The target is a DUF4124 domain-containing protein from an unclassified Sphingobacterium.

Target sequence: MMVLALVIGVATMSFKMASSSQVFHYTDTADPGNFANPANWEPGGVTGGCTPGETYPCEITVEDQQDLITQLDGKDNEDVLIMADNTRD

Starting nanobody, numbered sequentially along the chain: QVQLVESGGGSVQAGGSLRLSCAASGNIRSIKALGWFRQGPGKEREGVASINRVLGDTYYTDSVKGRFTISQDNAKNTIYLQMNSLKPEDTAMYFCAGLRLGRTGYLEPDEYDYWGRGTQVTVSS

Co-folded model of the target and the binder:
């Protein structure tokens, strides 16, 4: 009986090695000017790509929406510009 | 506008270690990443290691992986390069450099906008 519990524990640790990623894009609509508000970010990349610039974040790659919330928490606008994949005007 | 000041260079024997420091000052809010570059005798400047200032993601050229470690202290706006198991081919002038927002080449010298004056590292056999 004890051996079965150890096998289950090893199996759960194995799935932790897998990684995933999702791209979110910044909209500046729900809370304009607050780059760290998760409500300003929508799933998916920008259709046609981001026009280069330094004013707004454009796309960010994270594991999932919960990771987006965690990564943005406590960040100011300059932090978000740096952590984003790219920026735009 | 942005000033980068390297320190910690010197001479060591092969197998030895050195730790470089780079202090950034001025308008650093536009700096996405800080990095180390080097130029050996008769060679072109090459990327060594860099770090994204917010995410903490690190990038290394293949020849230093496992031997060199980049790190940062954001409270001091300073990055470090711990160089272990040094080889004569690591002999170079080492430069600190700053990557602006909008750039994507973390180890590409042509992408970096701000440069320090460099610190010499000499590794003798």
């Amino acid at each position: 009986m004890m051996v079965l519990a150890l096998v289950i524990g090893v199996a759960t640790m194995s799935f932790k090695m897998a990684s995933s990623s999702q791209v979110f894009h910044y909209t500046d609509t729900a809370d304009p000017g607050n780059f760290a508000n998760p409500a300003n970010w929508e799933p998916g990349g920008v259709t046609g790509g981001c026009t280069p610039g330094e004013t707004y974040p454009c796309e960010i790659t994270v594991e999932d929406q919960q990771d987006l919330i965690t990564q943005l928490d406590g960040k100011d606008n300059e932090d978000v510009l740096i952590m984003a994949d790219n920026t735009r005007d | 506008q942005v000033q980068l000041v390297e320190s910690g260079g010197g001479s060591v024997q092969a197998g030895g270690s050195l730790r470089l420091s780079c202090a950034a000052s001025g308008n650093i809010r536009s700096i996405k990443a800080l990095g180390w570059f080097r130029q050996g005798p008769g060679k072109e400047r090459e990327g060594v290691a860099s770090i994204n200032r917010v995410l903490g993601d690190t990038y290394y050229t293949d020849s230093v992986k496992g031997r060199f470690t980049i790190s940062q202290d954001n409270a001091k706006n300073t990055i470090y390069l711990q160089m272990n198991s040094l080889k004569p081919e690591d002999t170079a002038m080492y430069f600190c450099a700053g990557l602006r927002l909008g750039r994507t080449g973390y180890l590409e010298p042509d992408e970096y906008d701000y440069w320090g004056r460099g610190t010499q590292v000499t590794v003798s056999s």

All structures and outcomes here are computed predictions, and none has been tested experimentally.

## Asn52→Met

In the binder's CDR2, Asn52 hydrogen-bonds to the backbone of Ile82, on a target helix. With Asn52→Met, predicted binding is much weaker, and the starting design remains the incumbent. The mutant cannot be placed reliably on the target, possibly because methionine is longer and lacks the amide that makes this bond.

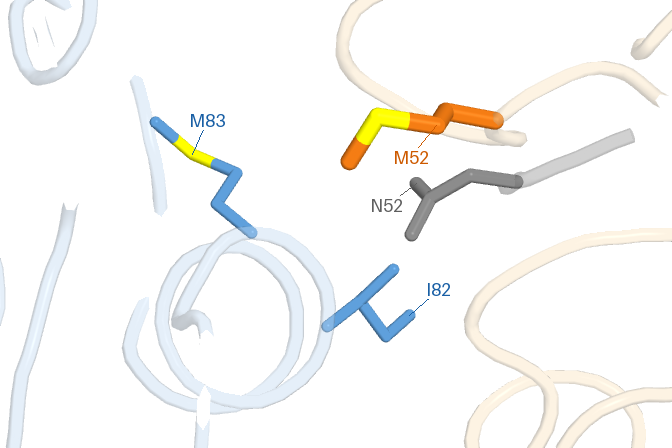
Asn52→Met beside target Ile82 and Met83, with the old side chain gray, the new one orange and target residues blue. Here and below, any dashes link polar atoms that lie close in one sampled model; the discussion ignores those that don't recur across predictions.

## Leu55→Arg

Leu55→Arg replaces a CDR2 side chain that rests on target Met83. Predicted affinity rises sharply, and this mutant becomes the incumbent. Arg55 still lies against Met83 and adds hydrogen bonds to target Gln71 and the backbone of Thr61. Its long stem probably does leucine's job while its tip reaches polar partners.

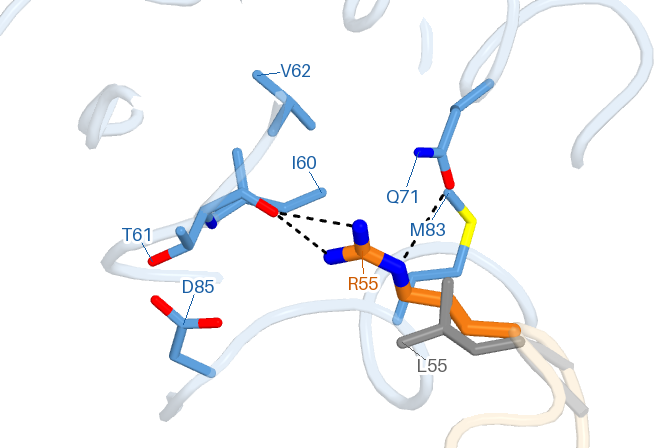
Leu55→Arg with target Thr61, Gln71 and Met83.

## Arg29→Tyr and Leu101→Arg

Arg29, in CDR1, forms a salt bridge with target Glu78, while Leu101, in CDR3, sits against target Glu54, Leu81 and Ile82. Combining Arg29→Tyr with Leu101→Arg greatly reduces predicted binding. Tyr29 only grazes Glu78 and Ile82, and Arg101 takes over the salt bridge, keeping Leu81 and Ile82 but leaving Glu54. Moving the charge apparently does not replace the original arrangement, though either mutation could be responsible.

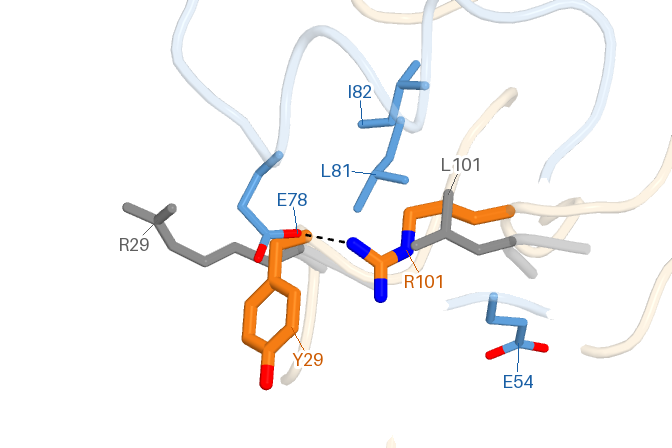
Arg29→Tyr and Leu101→Arg with target Glu54, Glu78, Leu81 and Ile82.

## Asn52→Tyr

Asn52→Tyr puts an aromatic ring in place of the amide bonded to the target's Ile82 backbone. Predicted affinity falls steeply. Tyr52 finds no lasting contact and Arg55 loses target Gln71, although binder Lys32 gains a hydrogen bond to the backbone of target Ala84. Together with the methionine result, this suggests the site needs a compact polar group.

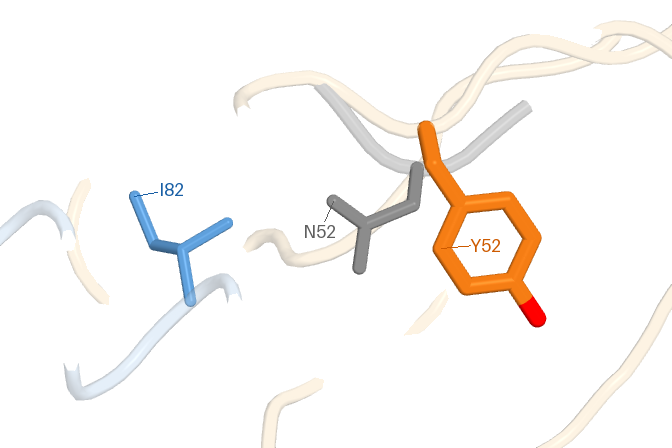
Asn52→Tyr beside target Ile82.

## Ile31→Leu

Ile31, in CDR1, only brushes target Ile82. After Ile31→Leu, predicted binding is essentially unchanged and the incumbent stays. Leu31 makes the same faint contact, as might be expected of a similar side chain at the edge of the interface. Binder Leu101 slips off target Glu54 at no evident cost.

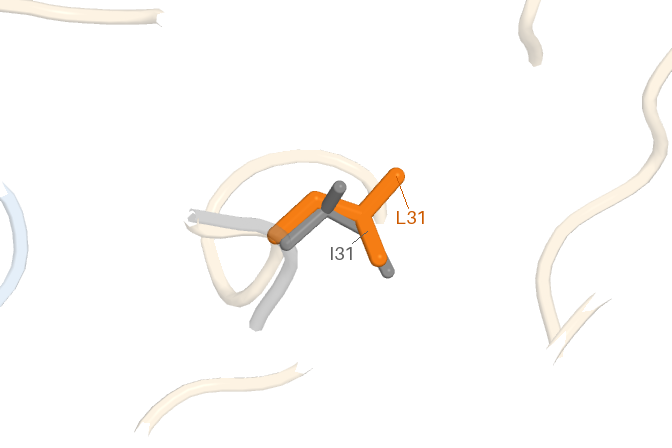
Ile31→Leu, with no target residue close enough to be drawn.

## Lys32→Trp

Lys32→Trp changes a CDR1 residue in light contact with target Ile82, Ala84 and Asp85. Predicted binding is far weaker, and no dependable complex emerges. A rigid indole may not fit where the slender, flexible lysine approaches the end of the target helix.

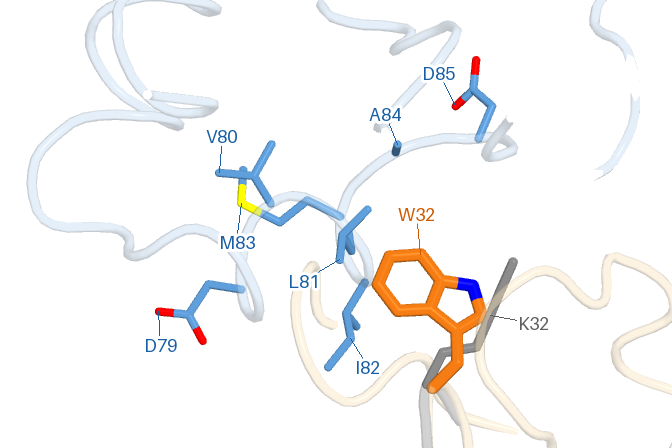
Lys32→Trp laid onto the incumbent's pose, near target Ile82, Ala84 and Asp85.

## Gly102→Ser and Asp113→Ala

Both positions lie in CDR3, where Gly102 skims target Gly53, Glu54 and Thr87 and Asp113 makes no consistent contact. With Gly102→Ser and Asp113→Ala, predicted binding is improved, and both are carried forward. Ser102 nestles against Glu54 and hydrogen-bonds to it through both side chain and backbone, while the backbone of binder Leu101 gains a bond to Thr87. Ala113 stays clear of the target. The contacts point toward serine, but neither mutation is tested alone.

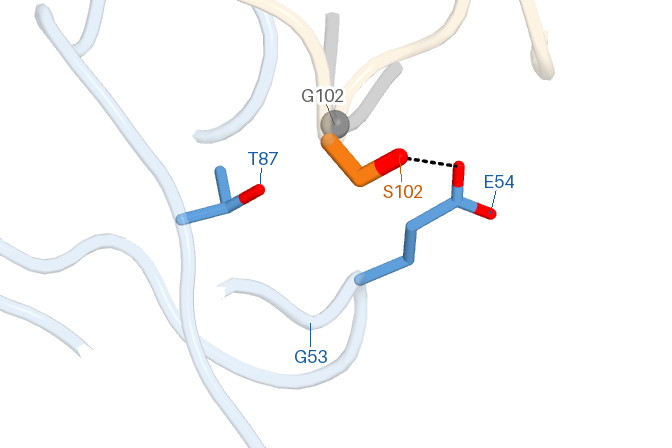
Gly102→Ser with target Gly53, Glu54 and Thr87.

## Ile31→Gln and Ser102→Val

Ile31→Gln alters the marginal contact with target Ile82, and Ser102→Val removes the hydroxyl bonded to target Glu54. Predicted affinity drops a long way, and the mutant has no well-defined placement. A branched, nonpolar valine may sit poorly beside the carboxylate, or glutamine may disturb CDR1; the two effects cannot be separated.

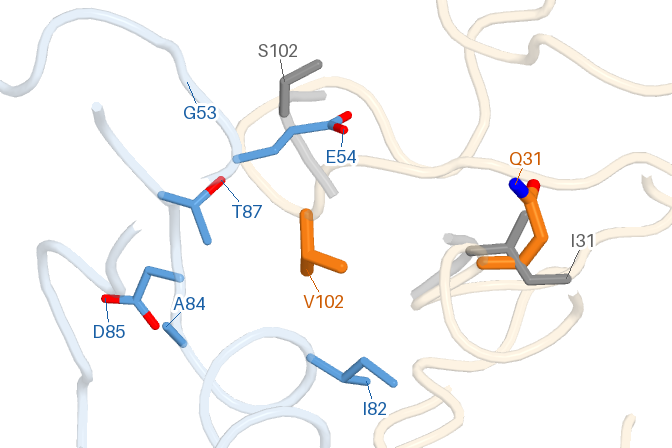
Ile31→Gln and Ser102→Val laid onto the incumbent's pose, near target Glu54, Ile82 and Thr87.

## Val54→Leu

The binder's Val54, in CDR2, fits against target Lys75, Asp79, Ile82 and Met83. Val54→Leu makes predicted binding weaker. Leu54 keeps the three helix contacts but loses Lys75, while binder Arg55 gains a hydrogen bond to the Met83 backbone. The extra carbon may shift the loop in a spot that valine already fills.

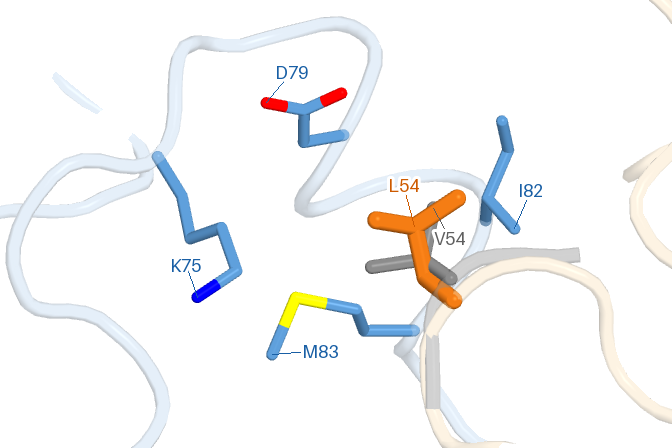
Val54→Leu with target Lys75, Asp79, Ile82 and Met83.

## Arg55→Tyr

Arg55 lies along target Met83 and hydrogen-bonds to Gln71 and the Thr61 backbone. Predicted binding is greatly reduced by Arg55→Tyr, which leaves the position of the binder uncertain. A stiff ring with one hydroxyl probably cannot follow arginine's path to both polar partners.

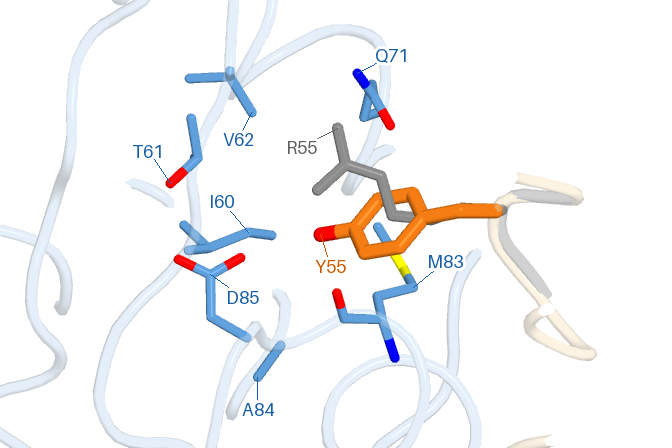
Arg55→Tyr laid onto the incumbent's pose, near target Thr61, Gln71 and Met83.

## Arg55→Ile and Arg100→Asn

Arg55→Ile replaces the side chain spanning target Thr61, Gln71 and Met83, and Arg100→Asn replaces the CDR3 residue salt-bridged to target Glu54. Predicted affinity falls heavily, with no reliable arrangement of the two chains. The mutant gives up two positive charges facing an acidic target, but the share due to each mutation is unknown.

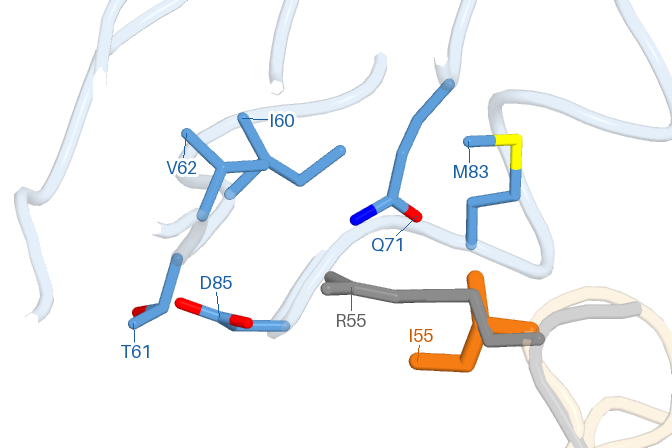
Arg55→Ile laid onto the incumbent's pose, near target Thr61, Gln71 and Met83.

## Leu101→Met

Leu101 contacts target Glu54, Leu81 and Ile82, and its backbone bonds to Thr87. With Leu101→Met, predicted binding is reduced. Met101 keeps all of these except Glu54; binder Ser102 also loses its backbone bond to Glu54, and binder Val54 leaves target Lys75. The unbranched chain may fill the space between the target's helix and loop less well.

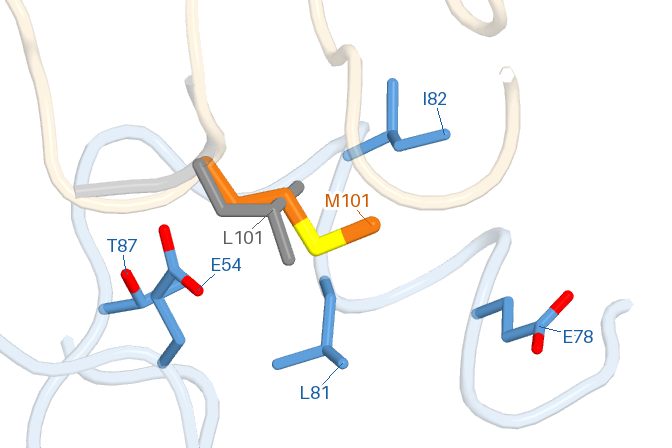
Leu101→Met with target Glu54, Leu81, Ile82 and Thr87.

## Leu101→Tyr

Leu101→Tyr brings a ring into the same space among target Glu54, Leu81 and Ile82. Predicted affinity holds roughly level, so leucine is retained. Tyr101 presses against all three and Thr87, and hydrogen-bonds to the Glu54 backbone. The backbone bonds from binder position 101 to Thr87 and from Ser102 to Glu54 are gone, so gains and losses may cancel.

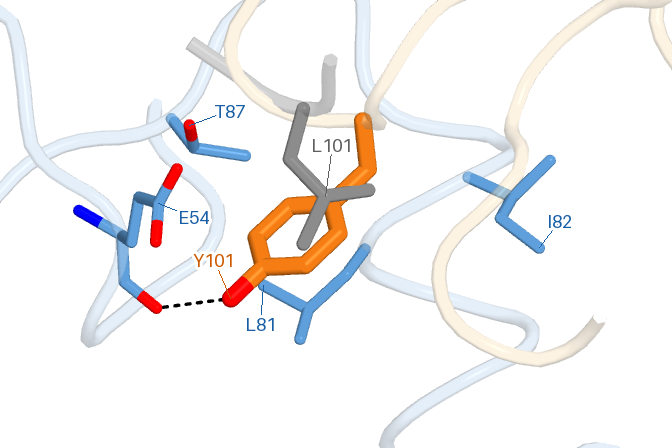
Leu101→Tyr with target Glu54, Leu81, Ile82 and Thr87.

## Leu101→Ala

Leu101→Ala trims the side chain lying on target Glu54, Leu81 and Ile82 to a methyl group. Predicted binding is much weaker. Ala101 just reaches target Leu81 and Thr87, and binder Ser102 again loses its backbone bond to Glu54, although Arg55 gains one to the target's Met83 backbone. The likely cost is the hydrophobic surface left uncovered.

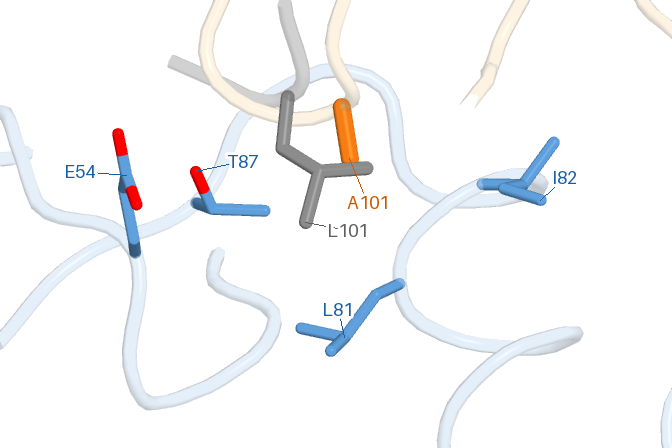
Leu101→Ala with target Glu54, Leu81, Ile82 and Thr87.

## Arg55→Asn

Arg55→Asn puts a short amide in place of the side chain contacting target Thr61, Gln71 and Met83. The result is a large fall in predicted affinity. Asn55 retains only a glancing contact with Met83, and binder Lys32 loses a hydrogen bond that it makes to the target's Asp85 backbone in the incumbent. Polarity seems insufficient here without arginine's reach or charge.

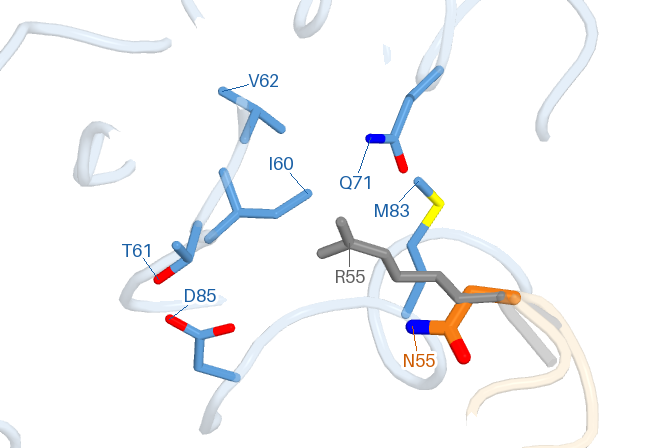
Arg55→Asn with target Thr61, Gln71 and Met83.

## Leu101→Arg

Leu101→Arg, now on its own, replaces the leucine among target Glu54, Leu81 and Ile82. Predicted binding is weaker. Arg101 stays on Leu81 and Ile82 and forms a salt bridge with target Glu78, but Glu54 loses its contact with this position, its salt bridge with binder Arg100 and its bond to the Ser102 backbone. The new charge pair appears not to repay that loosening of CDR3.

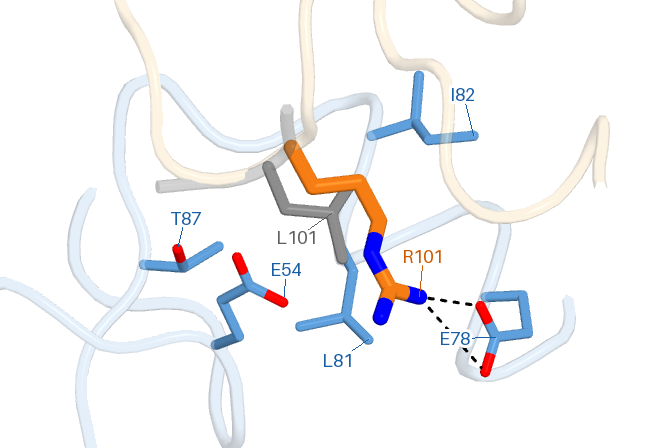
Leu101→Arg with target Glu54, Glu78, Leu81 and Ile82.

## Lys32→Trp and Arg53→Leu

In the incumbent, Lys32 leans on target Ile82 and bonds to the Asp85 backbone, while Arg53, in CDR2, lightly touches Ile82. Lys32→Trp with Arg53→Leu sharply reduces predicted binding and gives no trustworthy model of the complex. Tryptophan alone had a similar effect earlier, so this says little about Arg53.

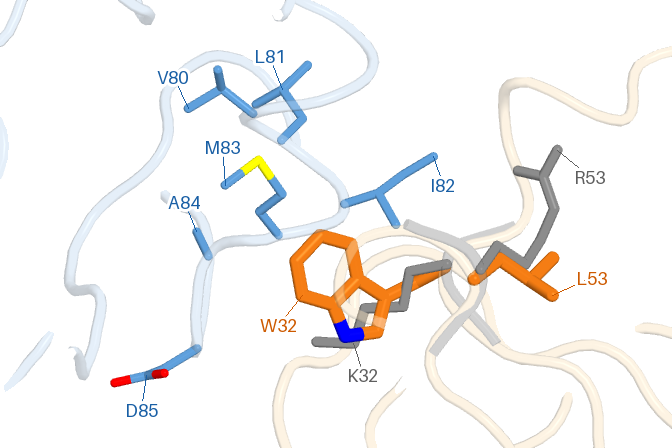
Lys32→Trp and Arg53→Leu laid onto the incumbent's pose, near target Ile82, Ala84 and Asp85.

## Lys32→Trp with Arg53 retained

Here Lys32→Trp is the only change to the residues contacting target Ile82 and Asp85. Predicted affinity falls drastically, and the binder again has no settled position. Tryptophan is thus enough to cause the loss, probably through crowding and removal of the amine that bonds to the target backbone.

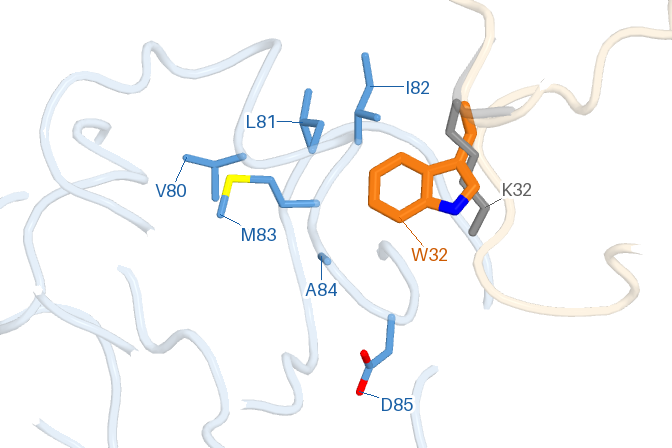
Lys32→Trp laid onto the incumbent's pose, near target Ile82, Ala84 and Asp85.

## Ser30→Asn

Ser30, in CDR1, has no persistent contact with the target. With Ser30→Asn, predicted binding is stronger, and the mutant becomes the incumbent. Asn30 only brushes target Glu54, and binder Ser102 loses its side-chain hydrogen bond to that residue, so the contacts do not explain the gain.

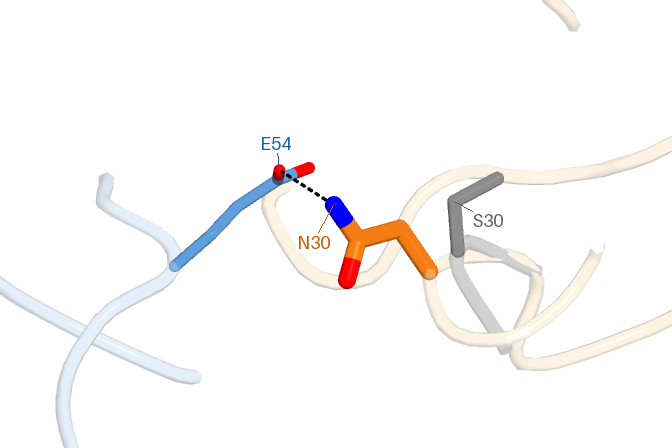
Ser30→Asn near target Glu54.

## The final design

The best design carries Ser30→Asn, Leu55→Arg, Gly102→Ser and Asp113→Ala. Its predicted binding is much stronger than that of the starting nanobody, and its interface is modelled with confidence.

Final sequence: QVQLVESGGGSVQAGGSLRLSCAASGNIRNIKALGWFRQGPGKEREGVASINRVRGDTYYTDSVKGRFTISQDNAKNTIYLQMNSLKPEDTAMYFCAGLRLSRTGYLEPDEYAYWGRGTQVTVSS

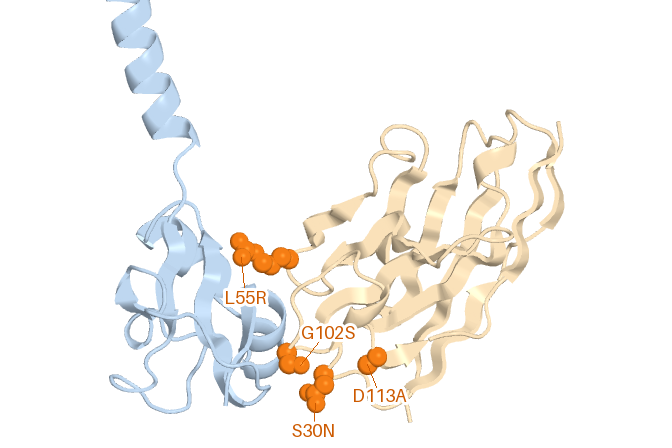
The final complex, with the target pale blue, the binder pale orange and the side chains that differ from the start as orange spheres.

## What the target wants

The predictions favor a binder that covers the target's Leu81, Ile82 and Met83 and surrounds them with polar contacts. Binder position 101 needs a substantial hydrophobic side chain that also reaches the Glu54 loop: leucine and tyrosine do about equally well, methionine and arginine less well, and alanine much less. At binder position 54, valine fits the helix better than leucine.

At position 55, the predictions favor arginine, which in the final model lies over target Met83 and bonds to the Thr61 backbone, though no longer to Gln71. Binder Asn52 and Lys32 supply a compact amide and a flexible amine for the target backbone at Ile82 and Asp85.

Binder Arg29 and Arg100 pair with target Glu78 and Glu54, and Ser102 holds Glu54 through its backbone. All three seem worth keeping, although they are only ever changed alongside another mutation. Asparagine is preferred to serine at position 30, for unclear reasons.

The predictions argue against bulky replacements at positions 32 and 52, shorter or aromatic side chains at 55, and a new salt bridge from 101 that costs CDR3 its hold on target Glu54.